# Substitutions in a minibinder against a bacterial peroxiredoxin

Target, a bacterial peroxiredoxin: MDPIRSGRTAHLPLRQAGRTAHHPAASGCSLLKERNIMNSSKNVSIMCFHDELCQVFNALMTALSLLRNGARVTVFFGSRGVLAVHKDHVGNLSCMPDMPEQGAAVMKRMDELDLPLLEDMFVALVAEGATLLACPLNIPLFGMSAADLVDGVKVADPATYYRDVVIPADMNLTF

Starting binder, 64 residues in three helices: MEEEFLKAAEKLKKEYKINKKKGRLTRKSMRKEIRKVYEQFKDALPDLSEAEILKIILDIILML

Co-folded model of the target and the binder:
């Protein structure tokens, strides 16, 4: 891990070399890649309203990329998007259900190219400090409860989300 | 323990690449192996959350 000092781009995560494991103090901190630090943080809101694999994948990759460029990122799952944050569904979203042979080929290529799974992207988003929200109005619509949510996803009232996140955001994206 | 954790993750990366080329592993089947490394080292890494430990392993294996 060759972190860059002052004047280095804050946009690239840097990995620290393994530190001594003999002392518990700070030992965990040396395992984290050094994060990019941009100028003043931009606030980005991402609304994910679909449960189709390619759309959800793109929403999460956008969130990760923005985090790694120093943005503060909130992802809000509403409408059918709440199914993308269901523990039992996140690994089994349909890909291109209107073109199932092409969807199967895309999923095969995603594996061949070692693209991350949605579960893995959620792990990274939580670890890197994204705020992940699910709409409490849509959750029961699909027979879910808050207990079904992927770890790290919180319920947030939509009126609060729009007031506190969407309106003041520097950028709003919808998937 | 940090050094031993990183060595375990690098070993898993090497095994994954080999077995993936042979058609013996997929990204999904790899999650079980990642979980095993997490379980082996979680108590030795008390300053890190579960997500943080798993993310370090994923970064090593997939360059996420």
């Amino acid at each position: 891990m060759d972190p860059i000092r002052s004047g280095r781009t804050a946009h690239l995560p840097l990995r620290q070399a393994g530190r001594t494991a003999h002392h518990p103090a700070a030992s965990g901190c040396s395992l984290l890649k050094e994060r990019n630090i941009m100028n003043s943080s931009k606030n980005v809101s991402i609304m994910c309203f679909h449960d189709e694999l390619c759309q959800v994948f793109n929403a999460l990759m956008t969130a990760l990329s923005l985090l790694r460029n120093g943005a503060r990122v909130t992802v809000f799952f509403g409408s059918r998007g709440v199914l993308a944050v269901h523990k039992d569904h996140v690994g089994n979203l349909s890909c291109m259900p209107d073109m199932p042979e092409q969807g199967a080929a895309v999923m095969k290529r995603m594996d061949e190219l070692d693209l991350p799974l949605l579960e893995d992207m959620f792990v990274a988003l939580v670890a890197e400090g994204a705020t992940l929200l699910a709409c409490p109005l849509n959750i029961p619509l699909f027979g879910m409860s808050a207990a079904d949510l992927v770890d790290g996803v919180k319920v947030a009232d939509p009126a609060t989300y729009y007031r506190d996140v969407v309106i003041p955001a520097d950028m709003n994206l919808t998937f | 323990m940090e050094e031993e954790f990183l060595k375990a993750a690098e070993k898993l990366k090497k095994e994954y690449k080999i077995n993936k080329k042979k058609g013996r592993l997929t990204r999904k089947s790899m999650r079980k192996e990642i979980r095993k490394v997490y379980e082996q080292f979680k108590d030795a890494l008390p300053d890190l959350s579960e997500a943080e430990i798993l993310k370090i392993i994923l970064d090593i294996i997939l360059m996420l």

The site on the target centered on an acidic stretch (D111, D114, E119, D120) interspersed with nonpolar L115, P116 and L117. Beside it lay a hydrophobic helix face (V123, A124, V126, A127), with L32, R68 and E128 nearby. Nothing here was measured, and all structures and outcomes came from structure prediction.

Each variant was compared with the working design, meaning the best one up to that point. Substitutions always refer to the binder.

## Along the binder's helices and loops

The first variant was D47->Y, in the loop before helix 3, where the aspartate had no stable contact with the target. With tyrosine there, predicted affinity held steady. The pose shifted, but the ring found no lasting partner either, and D47 stayed.

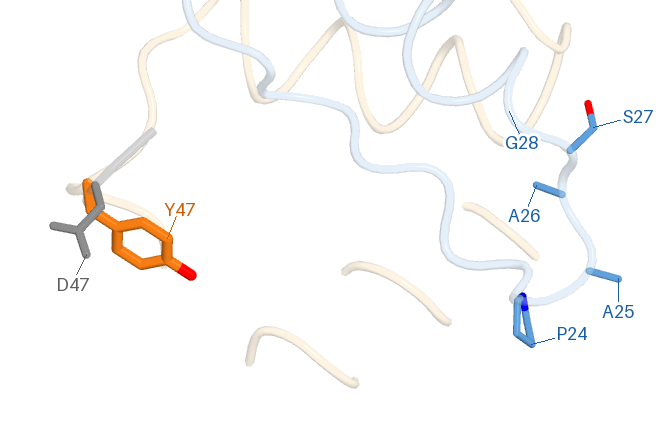
D47->Y near target residues P24 to G28, with the old side chain in gray, the new one in orange and the target's residues in blue. In every panel, a dashed line is a polar contact in that particular model; some don't hold up in repeat predictions, and the text doesn't count them.

R31->H changed a helix 2 arginine that lay against target L117 and E119 and formed a salt bridge with D120. In the modelled complex, this variant bound less favorably than the working design. Histidine made only a hydrogen bond to D120, and in the shifted pose binder R27 lost its salt bridge to target D111 while binder K20 gained one. Shorter and mostly neutral, histidine probably could not replace arginine's reach and charge.

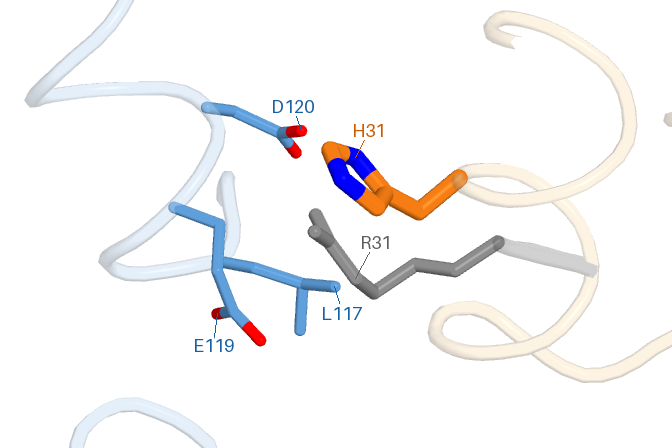
R31->H with target L117, E119 and D120.

E3->Q removed a charge from a helix 1 position that had no persistent contact with the target. It left predicted affinity essentially unchanged. The pose moved, but glutamine also stayed clear of the target, and the substitution was not kept.

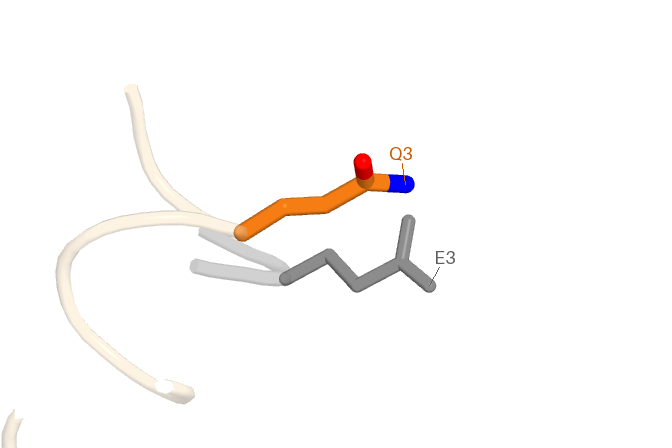
E3->Q, with no target residue close enough to draw.

In helix 3, E52->Y replaced a glutamate resting against target A127. The outcome was no real change in predicted binding. Tyrosine kept that contact, reached target L32 and hydrogen-bonded to the backbone of K33. As the pose shifted, binder D59 paired with target R68 but also approached the like-charged E128, and binder K55 left target A124. The gains and losses may have cancelled, and E52 was retained.

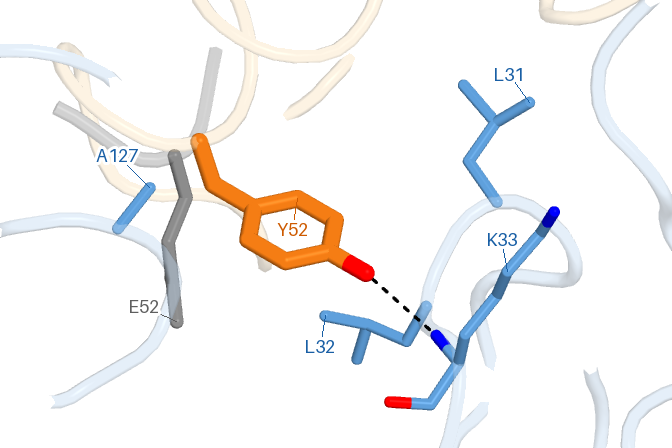
E52->Y with target L31, L32, K33 and A127.

## The acidic stretch and its surroundings

R27->P replaced a helix 2 arginine that touched target M110, D111, D114, L115 and L117. It formed a salt bridge with D111, and hydrogen bonds ran from its own backbone to D111 and to the backbone of L115. According to the model, the substitution sharply decreased binding, and no reliable pose emerged. Proline lacks the charge, the long side chain and the backbone NH, and any of these losses could have mattered.

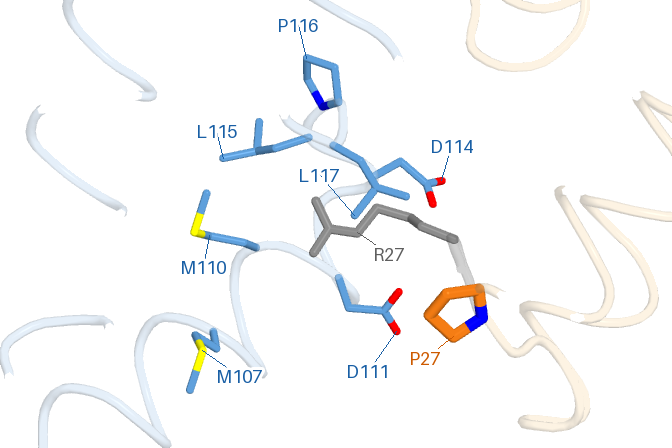
R27->P laid onto the earlier design's pose, with target M107, M110, D111 and D114 to L117.

L64->D changed the binder's last residue, whose side chain sat against target P116, D120 and A124 while its backbone hydrogen-bonded to R68. Predicted affinity decreased relative to the working design. Aspartate held no stable contact, the pose shifted, and binder R27 lost its salt bridge and backbone hydrogen bond to target D111. A carboxylate was probably a poor match for a largely nonpolar spot beside target D120.

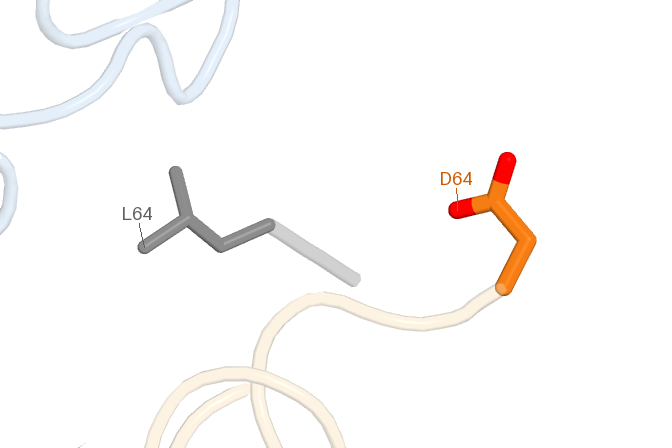
L64->D with the old binder laid onto the new pose and no target residue close enough to draw.

E2->K reversed the charge of a helix 1 residue that only grazed target S27. With lysine in place, the computed affinity stayed about level. Lysine found no regular partner, and binder K28 slipped off target L117 as the pose moved. Charge at this position seemed to matter little, and E2 remained.

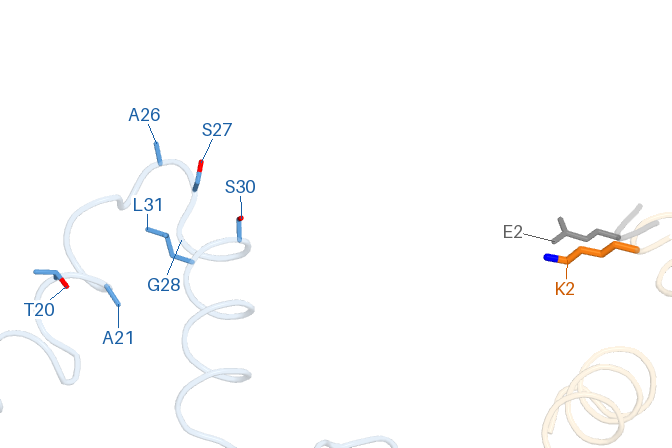
E2->K with nearby target residues including S27, G28, S30 and L31.

D59->S replaced a helix 3 aspartate that had no lasting target contact in the working design. The modelled variant bound more favorably and became the new working design. Serine made no stable contact either, so the contacts did not explain the gain. One possibility is that it helped to remove a negative charge near a largely acidic site.

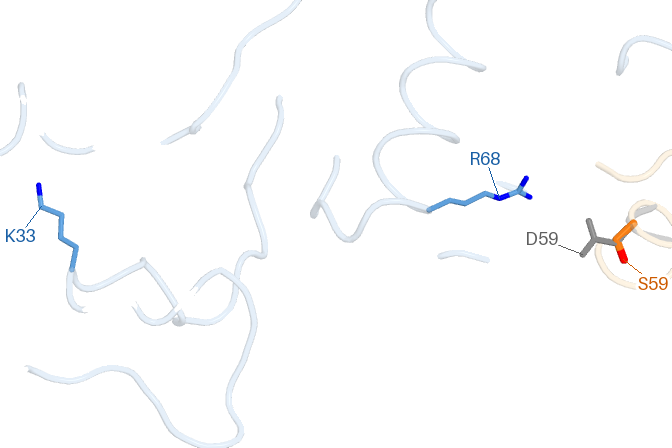
D59->S with target K33 and R68.

K20->R altered a helix 1 lysine that lay against target D111, hydrogen-bonded to its backbone and formed a salt bridge with D114. This lowered predicted affinity greatly, and the model could not place the binder with confidence. Since the charge was preserved, the larger, flatter guanidinium group may have fitted poorly where the lysine's amine had sat.

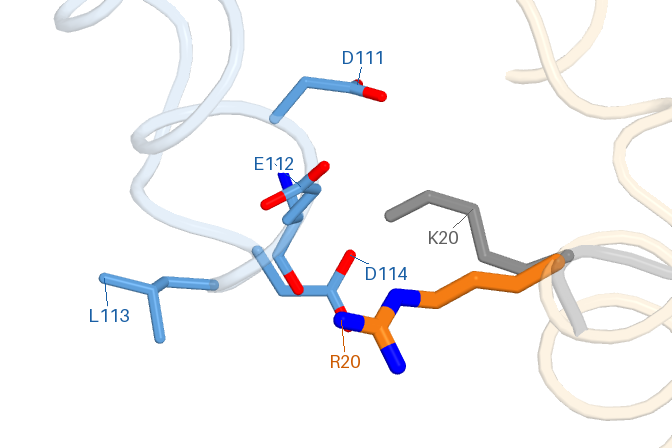
K20->R laid onto the earlier design's pose, with target D111, E112, L113 and D114.

T26->N came in the loop just before helix 2, where threonine brushed target D111. The result was a gain in predicted binding, and the substitution was carried forward. Asparagine touched D111 just as lightly, and binder R27 gave up some packing against target L115, so the contacts offered no explanation. A subtle change in how the loop led into the helix was possible.

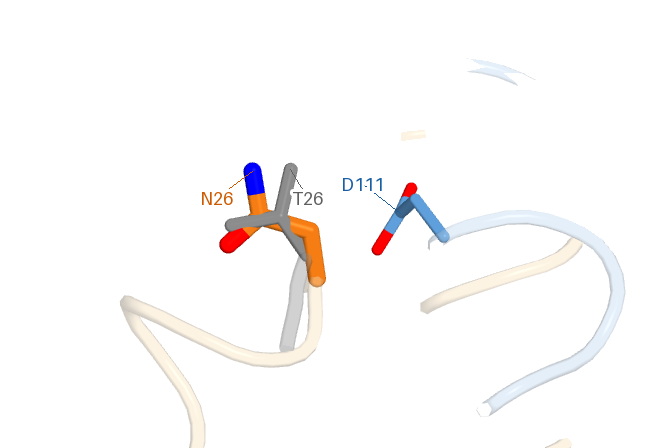
T26->N with the old binder laid onto the new pose, beside target D111.

L64->A trimmed the binder's terminal leucine, which at this point nestled against target P116, D120, M121 and A124. The model predicted a large decrease in binding and gave no dependable pose. A methyl group probably could not cover enough of this patch. Together with the aspartate variant, this suggested that the position needed nonpolar bulk.

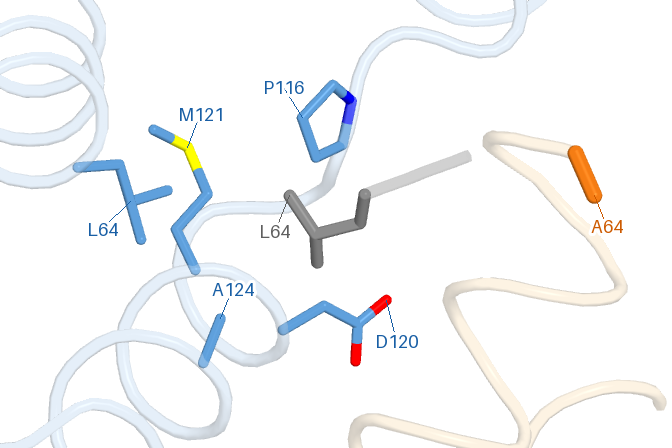
L64->A laid onto the earlier design's pose, with target L64, P116, D120, M121 and A124.

Y16->R replaced a helix 1 tyrosine that leaned on target D114 and hydrogen-bonded to it. Computed affinity fell far below that of the working design, with no trustworthy pose to inspect. Arginine can pair well with aspartate, but here the rigid ring may have been needed to position the hydrogen bond or support the binder's fold. Binder K20 also already supplied a positive charge to D114.

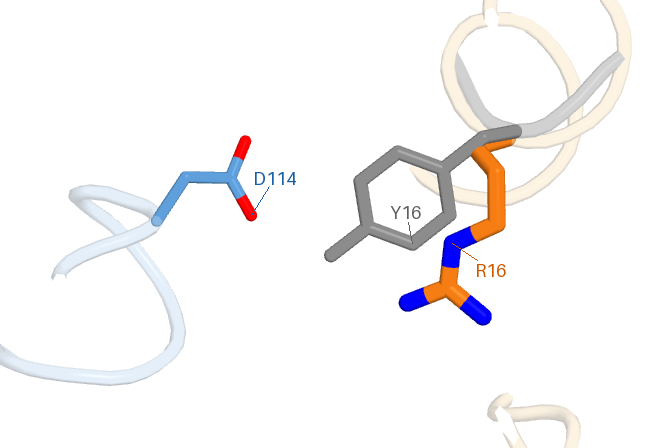
Y16->R laid onto the earlier design's pose, with target D114.

K28->R changed a helix 2 lysine that contacted target L117 and hydrogen-bonded to the backbone of G91. With arginine there, predicted affinity rose, and this became the working design. Arginine stayed on L117 and traded the G91 bond for a salt bridge with target E119, which its longer reach probably allowed. That seemed to outweigh the loss of binder R27's backbone bond to target D111 and of binder L62's contact with target D114.

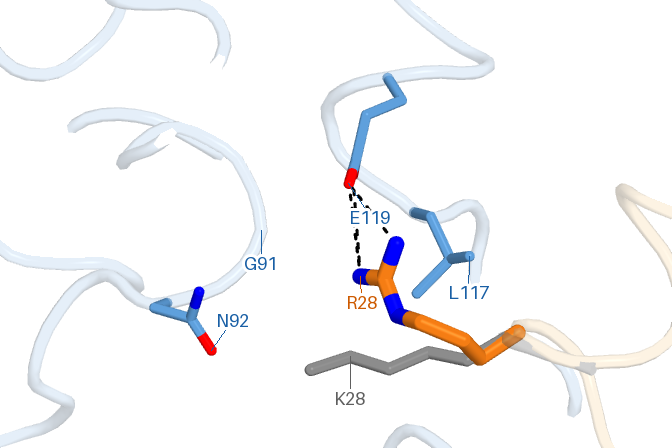
K28->R with target G91, N92, L117 and E119.

## The binder's loops and helix 1

L64->Y put an aromatic ring in place of the binder leucine that contacted target P116, D120, M121 and A124 and made a backbone hydrogen bond to R68. In the prediction, the variant bound less favorably than the working design. Tyrosine stayed against P116 and D120 and added a hydrogen bond to D120, but lost M121, A124 and R68. Bulk alone appeared insufficient, with leucine's branched shape likely fitting the patch better.

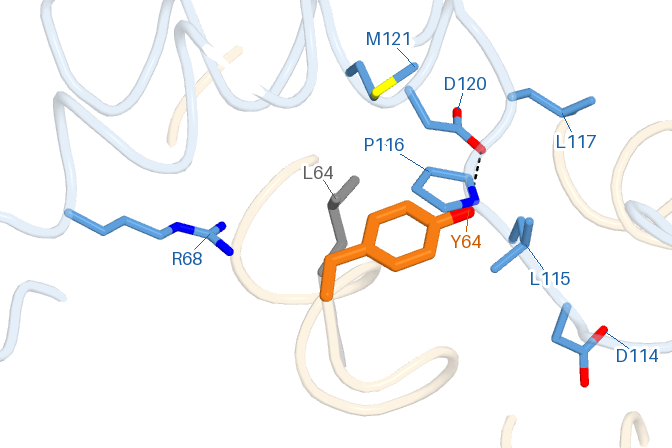
L64->Y with target R68, D114 to L117, D120 and M121.

L45->F enlarged a binder loop residue that rested on target L31. It kept predicted affinity about the same. Phenylalanine lost that contact, while binder R27 regained its backbone bond to target D111 and binder R28 reached target G91. Either these changes balanced or the L31 contact contributed little, and L45 was left in place.

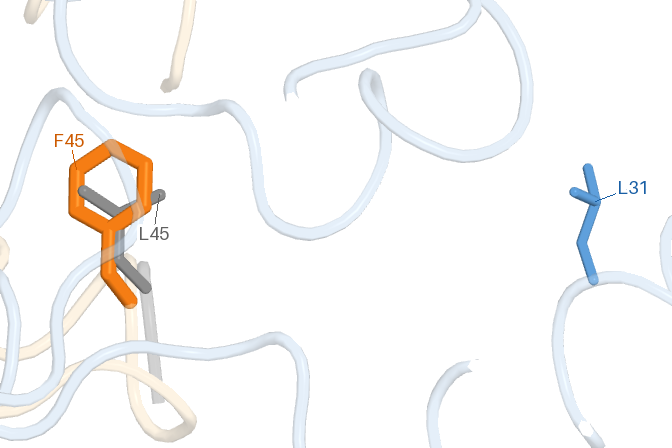
L45->F with target L31.

K20->R was tried again, now in the design carrying N26 and R28, where the lysine still bonded to the backbone of target D111 and paired with D114. The outcome was a loss of predicted binding, milder than before. Arginine kept both interactions and added a salt bridge to D111, but the pose shifted. The contacts alone did not account for the loss, though accommodating the larger group may have disturbed the fit elsewhere.

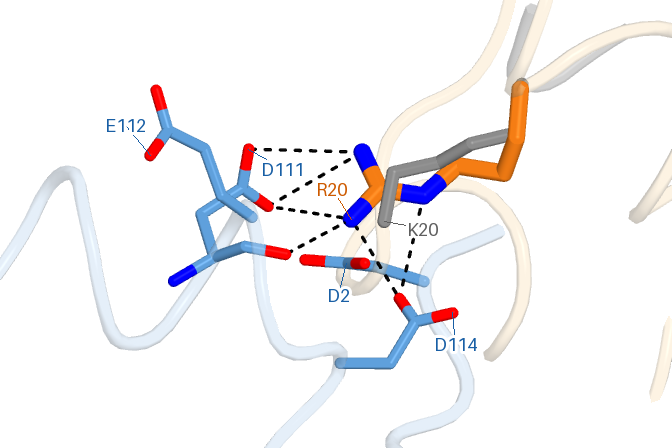
K20->R with the old binder laid onto the new pose, beside target D2, D111, E112 and D114.

K14->A shortened a helix 1 lysine with no regular partner on the target. According to the model, binding was essentially unaffected. Alanine also made no contact, consistent with a position outside the interface, and the substitution was not adopted.

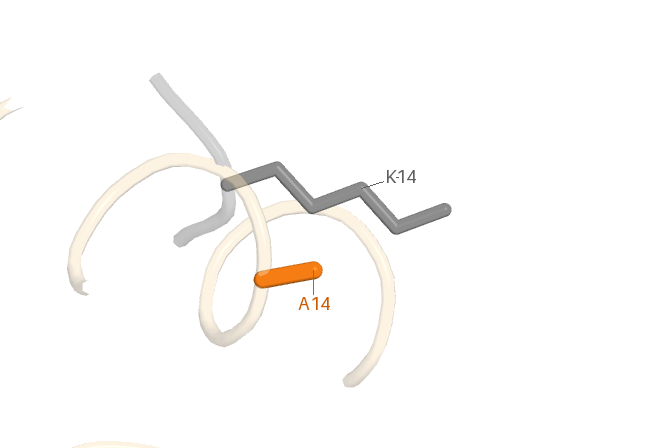
K14->A, with no target residue near enough to show.

K7->A made the same exchange two turns earlier, at another lysine without a lasting target contact. Predicted affinity was maintained. Alanine sits comfortably in helices and there was no interaction to lose, which probably explained the tolerance. The working design kept K7.

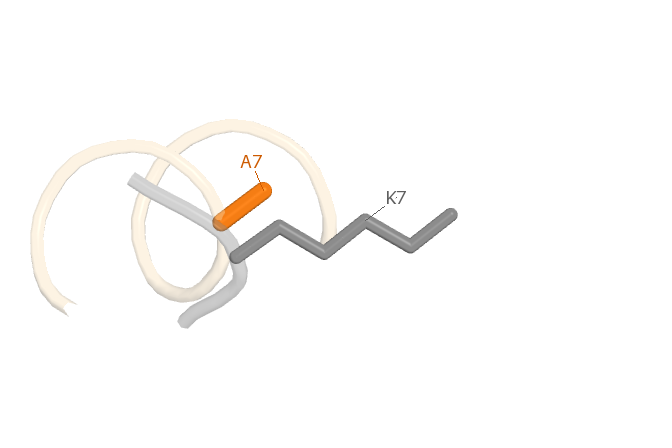
K7->A, with no target residue within drawing range.

L64->A was repeated in the binder carrying R28, where the leucine lay against target P116, D120, M121 and A124 with its backbone bonded to R68. With alanine there, predicted affinity again fell steeply. This time a pose emerged, but it had shifted and alanine held no stable contact. That supported the idea that the leucine side chain anchored this end of the binder.

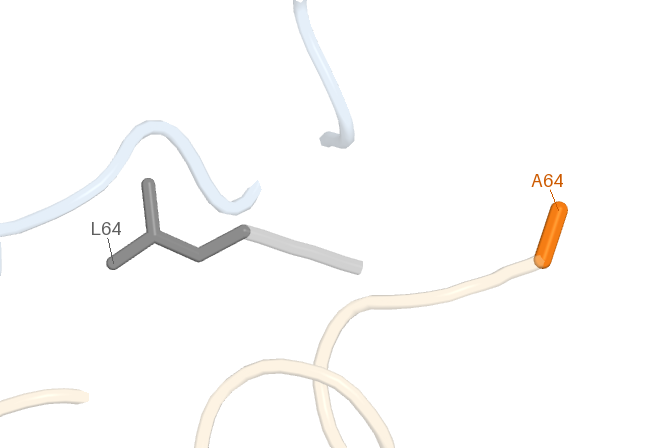
L64->A with the old binder laid onto the new pose and no target residue near enough to show.

## The whole interface

The best design carried D59->S, T26->N and K28->R. It was predicted to bind far better than the starting binder, with a confidently modelled interface.

Final binder: MEEEFLKAAEKLKKEYKINKKKGRLNRRSMRKEIRKVYEQFKDALPDLSEAEILKIILSIILML

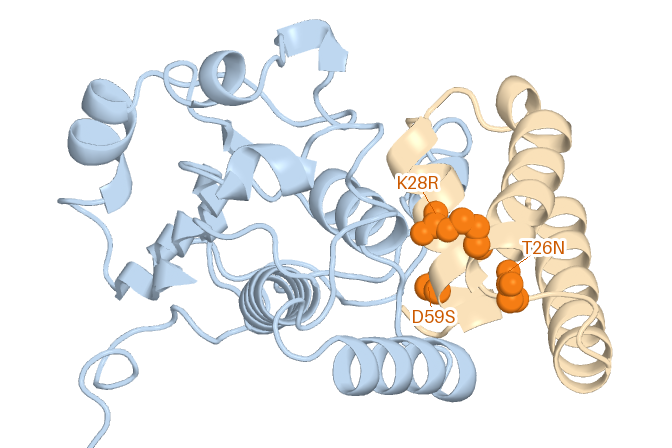
The final complex, with the target in pale blue, the binder in pale orange and the side chains that differ from the start as orange spheres.

Against the target's acidic stretch, the predictions favored long, positively charged binder side chains: K20 for D114, R27 for D111, R28 for E119 and R31 for D120, with all three arginines also lying against L117. The particular residue mattered, since arginine beat lysine at 28 while lysine beat arginine at 20. Binder Y16 added a ring and a hydrogen bond at target D114.

At the binder's C-terminus, the predictions favored leucine against target P116, M121 and A124, over smaller, acidic or aromatic replacements. In the modelled complex, binder A51, L54, K55 and L58 covered the target helix from D120 to E128, while F5, L6, L45, L48 and I56 gathered around target L31 and L32. Of these, only L45 was varied, so the importance of the rest remained untested.

The predictions also favored serine at binder position 59 and asparagine at 26, for reasons the contacts did not reveal, and were indifferent to the substitutions tried at 2, 3, 7, 14, 45, 47 and 52. They argued against proline at 27, histidine at 31 and arginine at 16 or 20, and against assuming that an extra hydrogen bond or salt bridge makes a better design.